# Designing a nanobody against the molybdopterin synthase catalytic subunit

The target is a bacterial molybdopterin synthase catalytic subunit: MVIVSKDPIDPATMFEKIEKSRGGSVLLHYAVVKQKVGSSVSEGIHFERVGDMEGELSAISSDMKRQWDIEDVLLVRRTGTLELGDIISLVAVSSPSSKDAFEACRHGLERLKGMKTITKAERFL

The starting nanobody, numbered sequentially along its chain, is: QVQLQESGGGLVQAGGSLRLSCAASGTIYSITLMGWYRQAPGKERELVASIRDDGSIYYADSVKGRFTISRDNAKNTVYLQMNSLKPEDTAVYYCAVIARLSPDDDFNYLYWGQGTQVTVSS

Here is the predicted structure of the unmutated complex.
Amino acid sequence: MVIVSKDPIDPATMFEKIEKSRGGSVLLHYAVVKQKVGSSVSEGIHFERVGDMEGELSAISSDMKRQWDIEDVLLVRRTGTLELGDIISLVAVSSPSSKDAFEACRHGLERLKGMKTITKAERFL
Amino acid sequence: QVQLQESGGGLVQAGGSLRLSCAASGTIYSITLMGWYRQAPGKERELVASIRDDGSIYYADSVKGRFTISRDNAKNTVYLQMNSLKPEDTAVYYCAVIARLSPDDDFNYLYWGQGTQVTVSS
């Protein structure tokens, strides 16, 4: 499942969205907005859609399922203006193998950081 | 730092054509993306078309086959050729540019044009 959200990502609802009937490991990684060194927190960070985000996320999910023994993948990416502590993204995987879960999650994170259909911008007043 | 100069909007009959242009000037190291967004009254702003520095192009489904985006890198200018215009294309069209301002700065900055009105009458 892939989700592009304009609304805040709520961690309380994410674990139940992951298919895990085979058992084993479930791994969830949340990227969170941090304070920039030497900058004002009041400026925030903006993520703008600049292409087909759902298509790119779907391709990443398919590659993760193809390369490792993965039962389910959940990718969530937040758009819009974010404040300190807001969740940027979720990469979640379920697998009967903890090794495969960690390797696939790392791959998913690297791919999310390299996405071309969304871009980060520093806000200007 | 960066100024966007938009032109080409106006009133046109259904089936007609318009060409929007947007020139970016100022302190620019590189332009990662140029694009057109639109906002109709009471609706959220939507991405219409974008073109990246690697030449990759995106179109919204509602405009595929009718709109063409192009850029002139020497002039830092993006164009939107709008053909076979429909009343549902009526909106304020915004140019957007994503740029790096210095080779020593990893930050991308998003600039918006002031918007240009496109009105398509039936």
């Amino acid at each position: 499942m892939v989700i592009v959200s304009k609304d805040p990502i709520d961690p309380a609802t994410m674990f139940e969205k992951i298919e895990k009937s085979r058992g084993g490991s479930v791994l969830l990684h949340y990227a969170v907005v941090k304070q920039k060194v030497g900058s004002s927190v009041s400026e925030g960070i903006h993520f703008e859609r600049v292409g087909d985000m759902e298509g790119e996320l779907s391709a990443i999910s398919s590659d993760m399922k193809r390369q490792w023994d993965i039962e389910d993948v959940l990718l969530v990416r937040r758009t819009g203006t974010l404040e300190l502590g807001d969740i940027i993204s979720l990469v979640a995987v379920s697998s009967p193998s903890s090794k495969d879960a960690f390797e696939a999650c790392r791959h998913g994170l690297e791919r999310l950081k390299g996405m071309k259909t969304i871009t980060k911008a520093e806000r200007f007043l | 730092q960066v100024q966007l100069q938009e032109s080409g909007g106006g009133l046109v009959q259904a089936g007609g054509s318009l060409r929007l242009s947007c020139a970016a000037s100022g302190t620019i190291y590189s332009i990662t993306l140029m694009g057109w967004y639109r906002q109709a009254p009471g609706k959220e702003r939507e991405l219409v078309a974008s073109i990246r520095d690697d030449g990759s192009i995106y179109y919204a489904d509602s405009v595929k086959g009718r709109f063409t985006i192009s850029r002139d890198n020497a002039k830092n200018t993006v164009y939107l050729q709008m053909n076979s215009l429909k009343p549902e294309d009526t909106a304020v069209y915004y140019c957007a540019v994503i740029a790096r301002l210095s080779p020593d700065d990893d930050f991308n900055y998003l600039y918006w044009g002031q918007g240009t009105q496109v009105t398509v009458s039936s």

All structures and binding outcomes here are computed rather than measured.

## CDR2 and CDR3

In trial 1, the D54->F + L110->E variant is predicted to bind the target far worse than the starting design, our running best. Binder D54, in CDR2, only grazes target K116, while L110, in CDR3, rests against target E48. The variant has no reliable pose. Putting one glutamate beside another may cause repulsion, though the phenylalanine could also contribute.

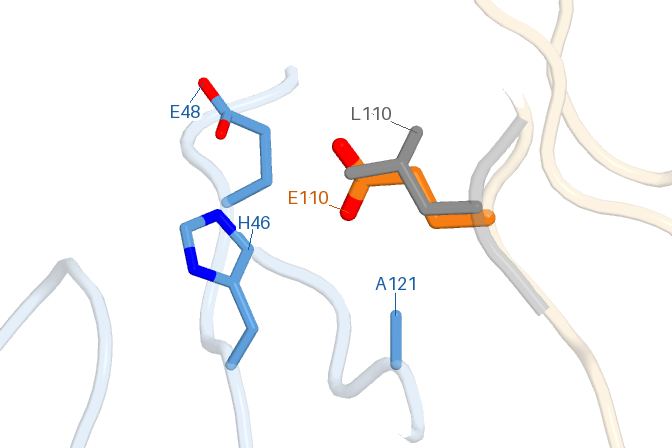
L110->E laid onto the earlier pose near target H46, E48 and A121, with the old side chain gray, the new one orange and target residues blue. Throughout, dashed lines are the polar contacts of just the one model drawn; a bond that most other predictions lack is treated as absent in the text.

Once trial 2 makes Y58->R + I98->T + F107->Q, the binder is expected to grip the target far more loosely than the running best does. Binder Y58 lies against target G51 and D52, I98 against T119, and F107 against K36 and E122. All three become more polar, and no dependable pose emerges to show which change matters.

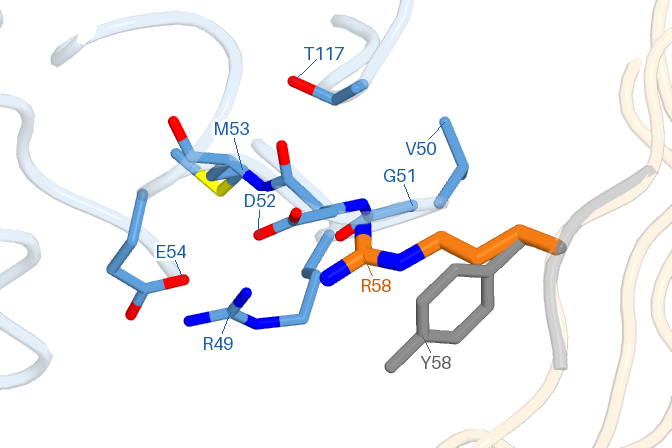
Y58->R laid onto the earlier pose near target V50, G51 and D52.

Trial 3, D54->Y + F107->N + L110->H, severely destabilizes the modelled complex. An aromatic ring arrives near target K116, and polar groups replace the nonpolar side chains that meet target K36, E122 and E48. Lost packing is a possible cause, but the new placement is too uncertain to tell.

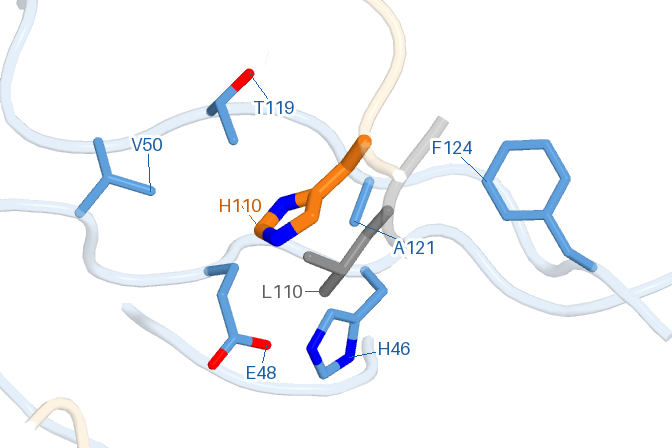
L110->H with target residues including E48, T119 and A121.

## CDR2 beside target V50 and K116

Of the running best and trial 4's R52->E variant, the better predicted binder is the running best, by far. Binder R52 hydrogen-bonds to the backbone of target K116, and this substitution alone leaves the complex without a credible pose. Arginine can donate a hydrogen bond to a backbone carbonyl, whereas charged glutamate cannot, which may explain the loss.

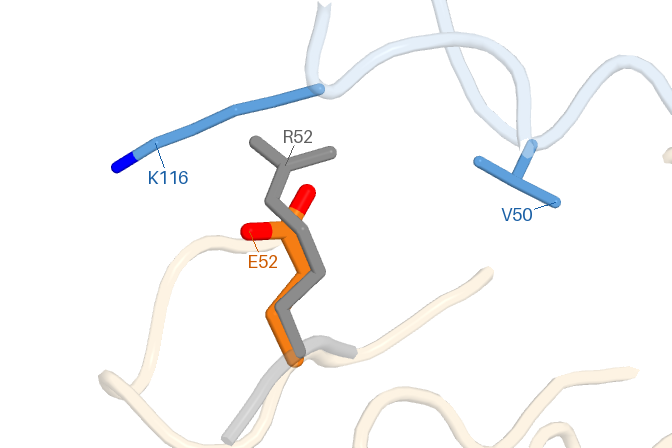
R52->E laid onto the earlier pose near target V50 and K116.

In trial 5, the R52->D + Y58->N variant is also predicted to bind far worse. Aspartate is another poor partner for the backbone of target K116, and asparagine offers less surface than tyrosine to cover target G51 and D52. No pose can be trusted, and the acid at binder position 52 may be enough to account for that.

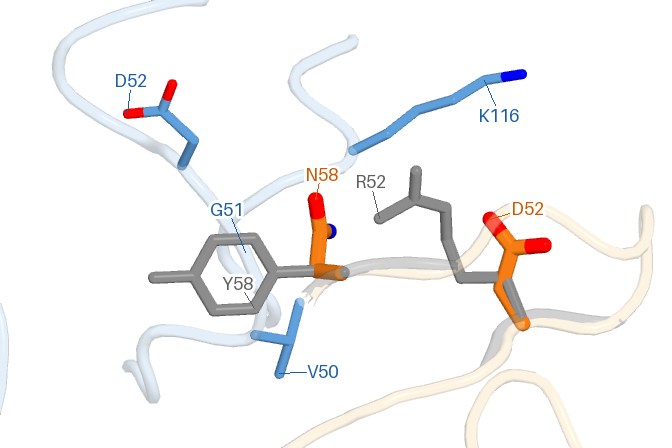
R52->D + Y58->N laid onto the earlier pose near target G51, D52 and K116.

With S50->D + Y58->K + Y109->F in trial 6, the expected grip is much looser than the running best's, and the pose is unresolved. Binder S50 hydrogen-bonds to the backbone of target V50, where a charged aspartate may fit poorly. The variant also gives up the ring over target G51 and D52, and removes the hydroxyl from Y109, which touches target F124.

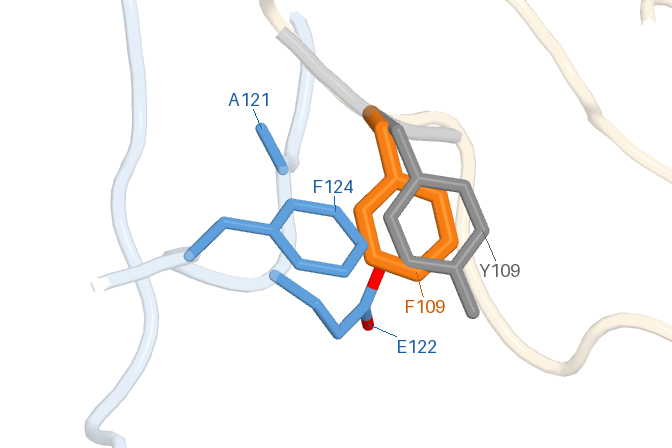
Y109->F laid onto the earlier pose near target A121, E122 and F124.

## CDR3 and CDR2 along the target's strands and loops

Trial 7, Y58->H + F107->L + L110->F, destabilizes the predicted complex. Binder H58 still covers target G51 and D52, suggesting that another flat ring can fit there. L107 keeps target E122 but loses K36, while F110 keeps target E48 and adds A121. These modest changes in contact do not pin the decline on any one substitution.

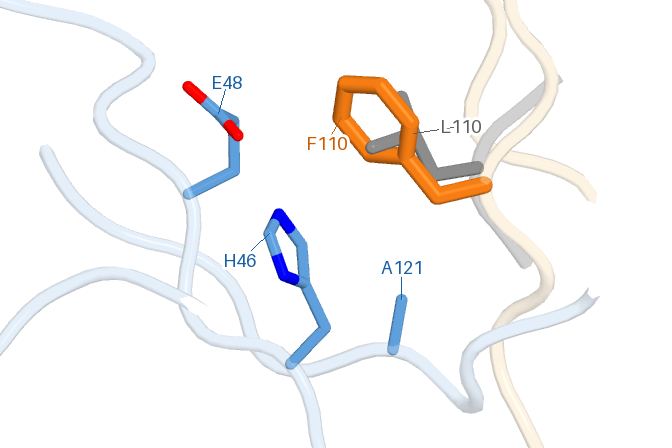
L110->F near target H46, E48 and A121.

Between the running best and trial 8's R52->K + Y58->T + Y109->P variant, the prediction strongly favors the running best. Lysine keeps the positive charge near target K116 but lacks arginine's broad hydrogen-bonding head. Threonine removes the ring over target G51 and D52, and proline constrains the CDR3 backbone near target F124. Without a convincing pose, these effects cannot be separated.

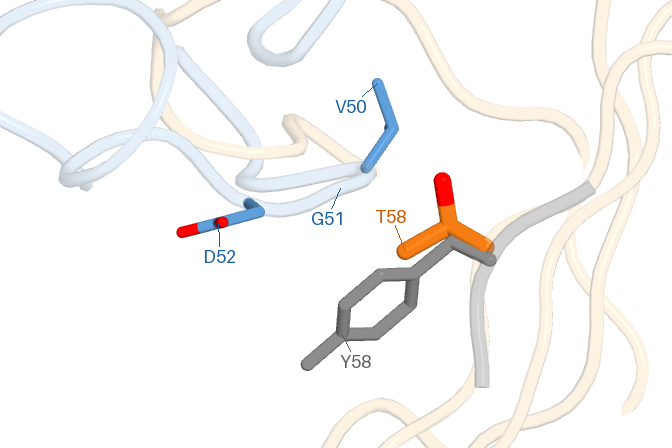
Y58->T laid onto the earlier pose near target V50, G51 and D52.

In trial 9, the Y58->G + L110->I variant binds far worse in the model and finds no reliable placement. Glycine leaves no side chain to lie over target G51 and D52. Isoleucine stays nonpolar beside target E48 but branches closer to the backbone. The missing ring seems the larger disruption, though neither substitution is tested alone.

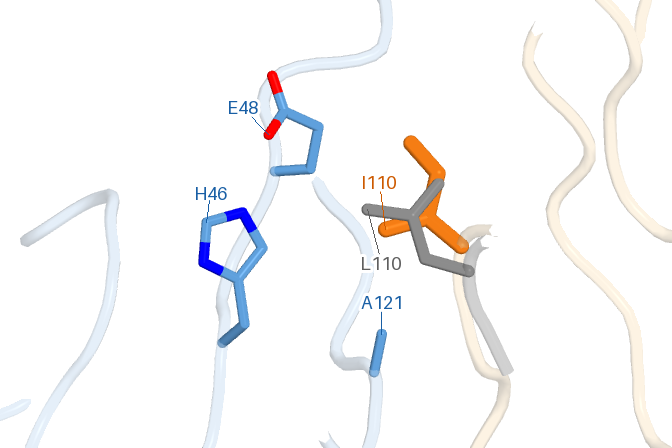
L110->I laid onto the earlier pose near target H46, E48 and A121.

Once trial 10 makes Y109->W + L110->F, the binder is expected to grip about as tightly as the running best, which stays in place. The pose shifts, and binder F110 reaches target V50, T119 and A121 as well as E48. However, W109 makes no lasting contact where tyrosine met target F124. Binder F107 also loses its packing on target E122, and N108 its backbone hydrogen bond to that residue. Gains and losses appear to cancel.

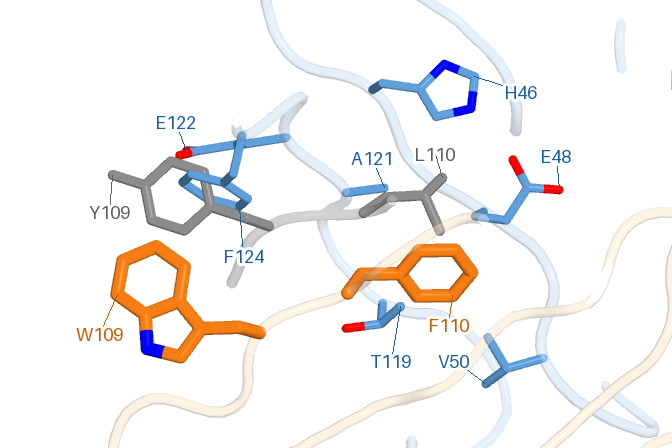
Y109->W + L110->F with target residues including E48, V50, T119, A121 and F124.

## The margins of the interface and the K116 contact

Trial 11, S56->T + F107->G, stabilizes the predicted complex, and both substitutions enter the running best. Binder position 56, in CDR2, has no steady target contact before or after. G107 gives up the packing on target K36 and E122, and N108's backbone hydrogen bond to target E122 disappears too. The contacts do not explain the gain. Glycine might let CDR3 settle more comfortably, but the threonine could also play a part.

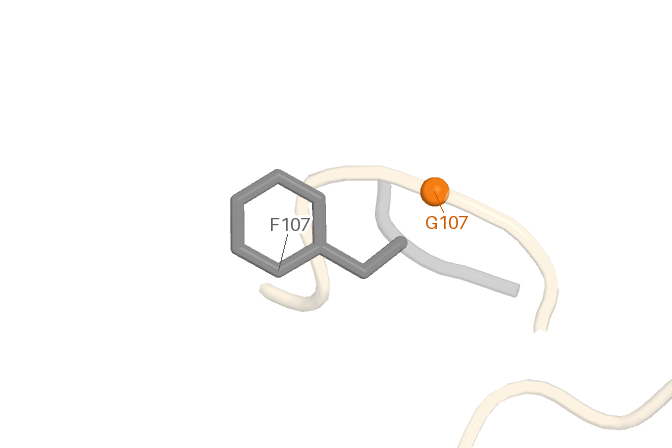
F107->G, with the old binder laid onto the new pose and no target residue close enough to draw.

Of the running best and trial 12's R52->Y variant, the running best is the better predicted binder. Binder R52 now both hydrogen-bonds to target K116's backbone and packs against that residue. Tyrosine keeps only the hydrogen bond. Elsewhere, binder N108 gains a backbone hydrogen bond to target T119 and Y109 touches target K120, without making up the difference. Since tyrosine holds a pose where glutamate does not, a donor seems helpful here, with arginine's shape or charge adding something more.

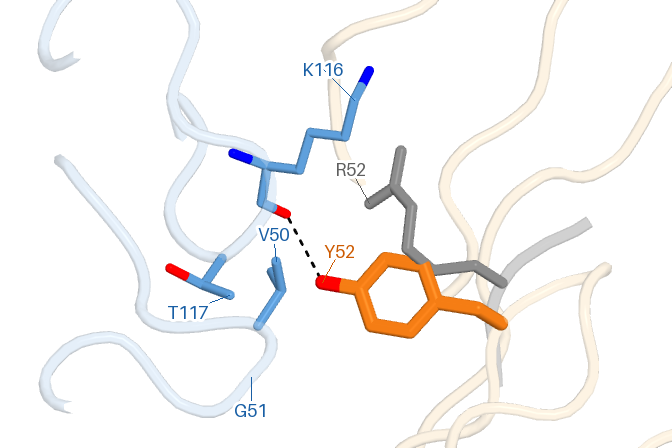
R52->Y near target V50, G51, K116 and T117.

In trial 13, the D106->E variant is predicted to bind better and becomes the running best. Neither acid at this CDR3 position holds a contact with the target. Yet binder framework residues R45 and Y94 now pack against target F124, and N108 gains a backbone hydrogen bond to target T119. The longer side chain probably acts indirectly, by changing how the loop and framework sit.

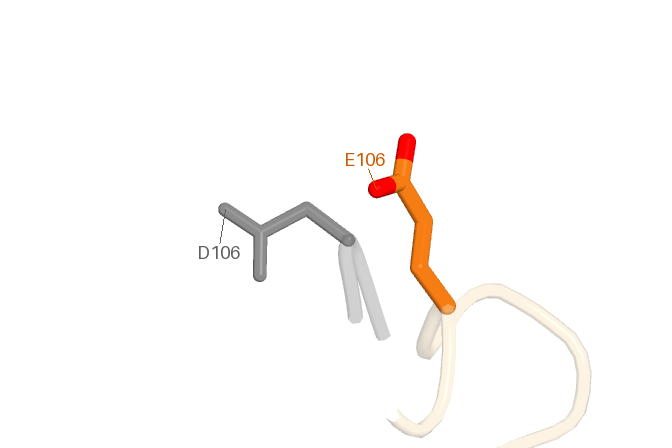
D106->E, with no target residue close enough to draw.

## CDR1 and CDR3 around target V50 and T119 to E122

After L33->H + Y58->E + N108->R in trial 14, the expected grip is far looser than the running best's, with no trustworthy pose. Binder L33, in CDR1, touches target V50, and N108's backbone hydrogen-bonds to target T119 and K120. Histidine brings polarity to a nonpolar contact, and arginine adds bulk beside the target strand. Glutamate replaces a ring with negative charge near target D52. Any of these could be responsible.

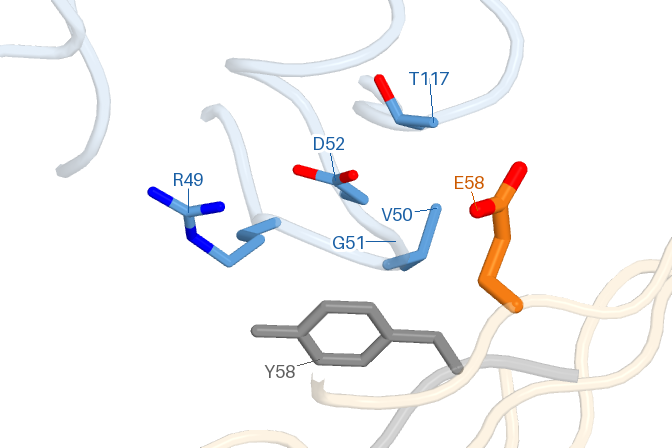
Y58->E with target residues including V50, G51 and D52.

Trial 15, L33->A + I98->V + Y109->N, stabilizes the modelled complex, and all three substitutions are kept. Binder A33 and V98 both let go of target V50, although V98 still meets T119. Y109 had spread across target K120, A121 and E122, hydrogen-bonding to the backbone of E122. N109 instead packs on A121 and hydrogen-bonds to its backbone. Binder L110 also trades target V50 for T119. Smaller side chains may let CDR3 seat better along this stretch, but the credit belongs to the set.

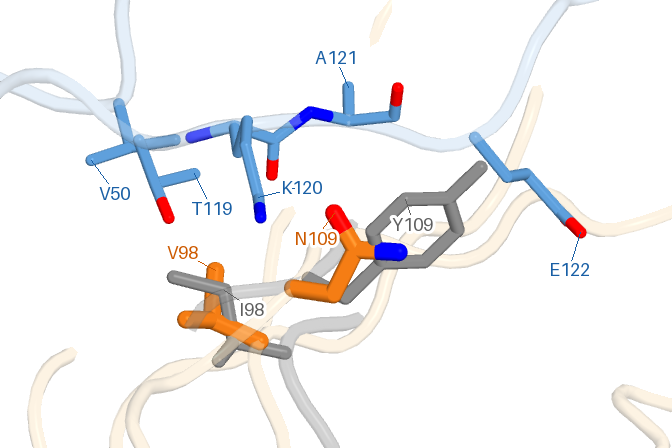
I98->V + Y109->N near target V50, T119, K120, A121 and E122.

## What this target wants

The best design overall carries L33->A + S56->T + I98->V + D106->E + F107->G + Y109->N. It has a confidently modelled interface and is predicted to bind far better than the start: QVQLQESGGGLVQAGGSLRLSCAASGTIYSITAMGWYRQAPGKERELVASIRDDGTIYYADSVKGRFTISRDNAKNTVYLQMNSLKPEDTAVYYCAVVARLSPDDEGNNLYWGQGTQVTVSS

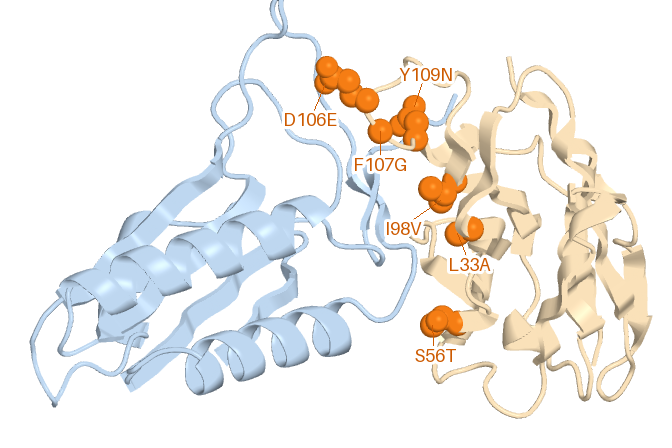
The final complex, with the target pale blue, the binder pale orange and side chains that differ from the start shown as orange spheres.

The predictions favor a binder that uses its framework as well as its loops. Binder E44 and R45 form salt bridges with target K6 and E48, respectively. Binder Y37 and W112 pack on target E48, L47 on R49 and V50, and R45, Y94 and W112 on F124. None of these framework positions is varied, so the case for their complementary charges and broad packing surfaces rests on the modelled contacts.

In CDR2, the predictions favor keeping arginine at 52 against target K116, the clearest preference among the single substitutions. They also support a small hydroxyl at binder 50 for the backbone of target V50, and tyrosine at 58 over target G51 and D52. Every variant replacing that tyrosine is predicted to bind worse, though always with other changes.

In CDR3, they favor compact side chains: valine at 98 against target T119, asparagine at 109 beside target A121, and a nonpolar residue at 110, whose backbone pairs with target K120 and E122. Glutamate at 106 appears to help without steady contact, and large side chains at 33 and 107 look dispensable.

Above all, the predictions argue against an acid at binder position 52. Less certainly, they discourage acids at 50, 58 and 110, and loss of the ring at 58.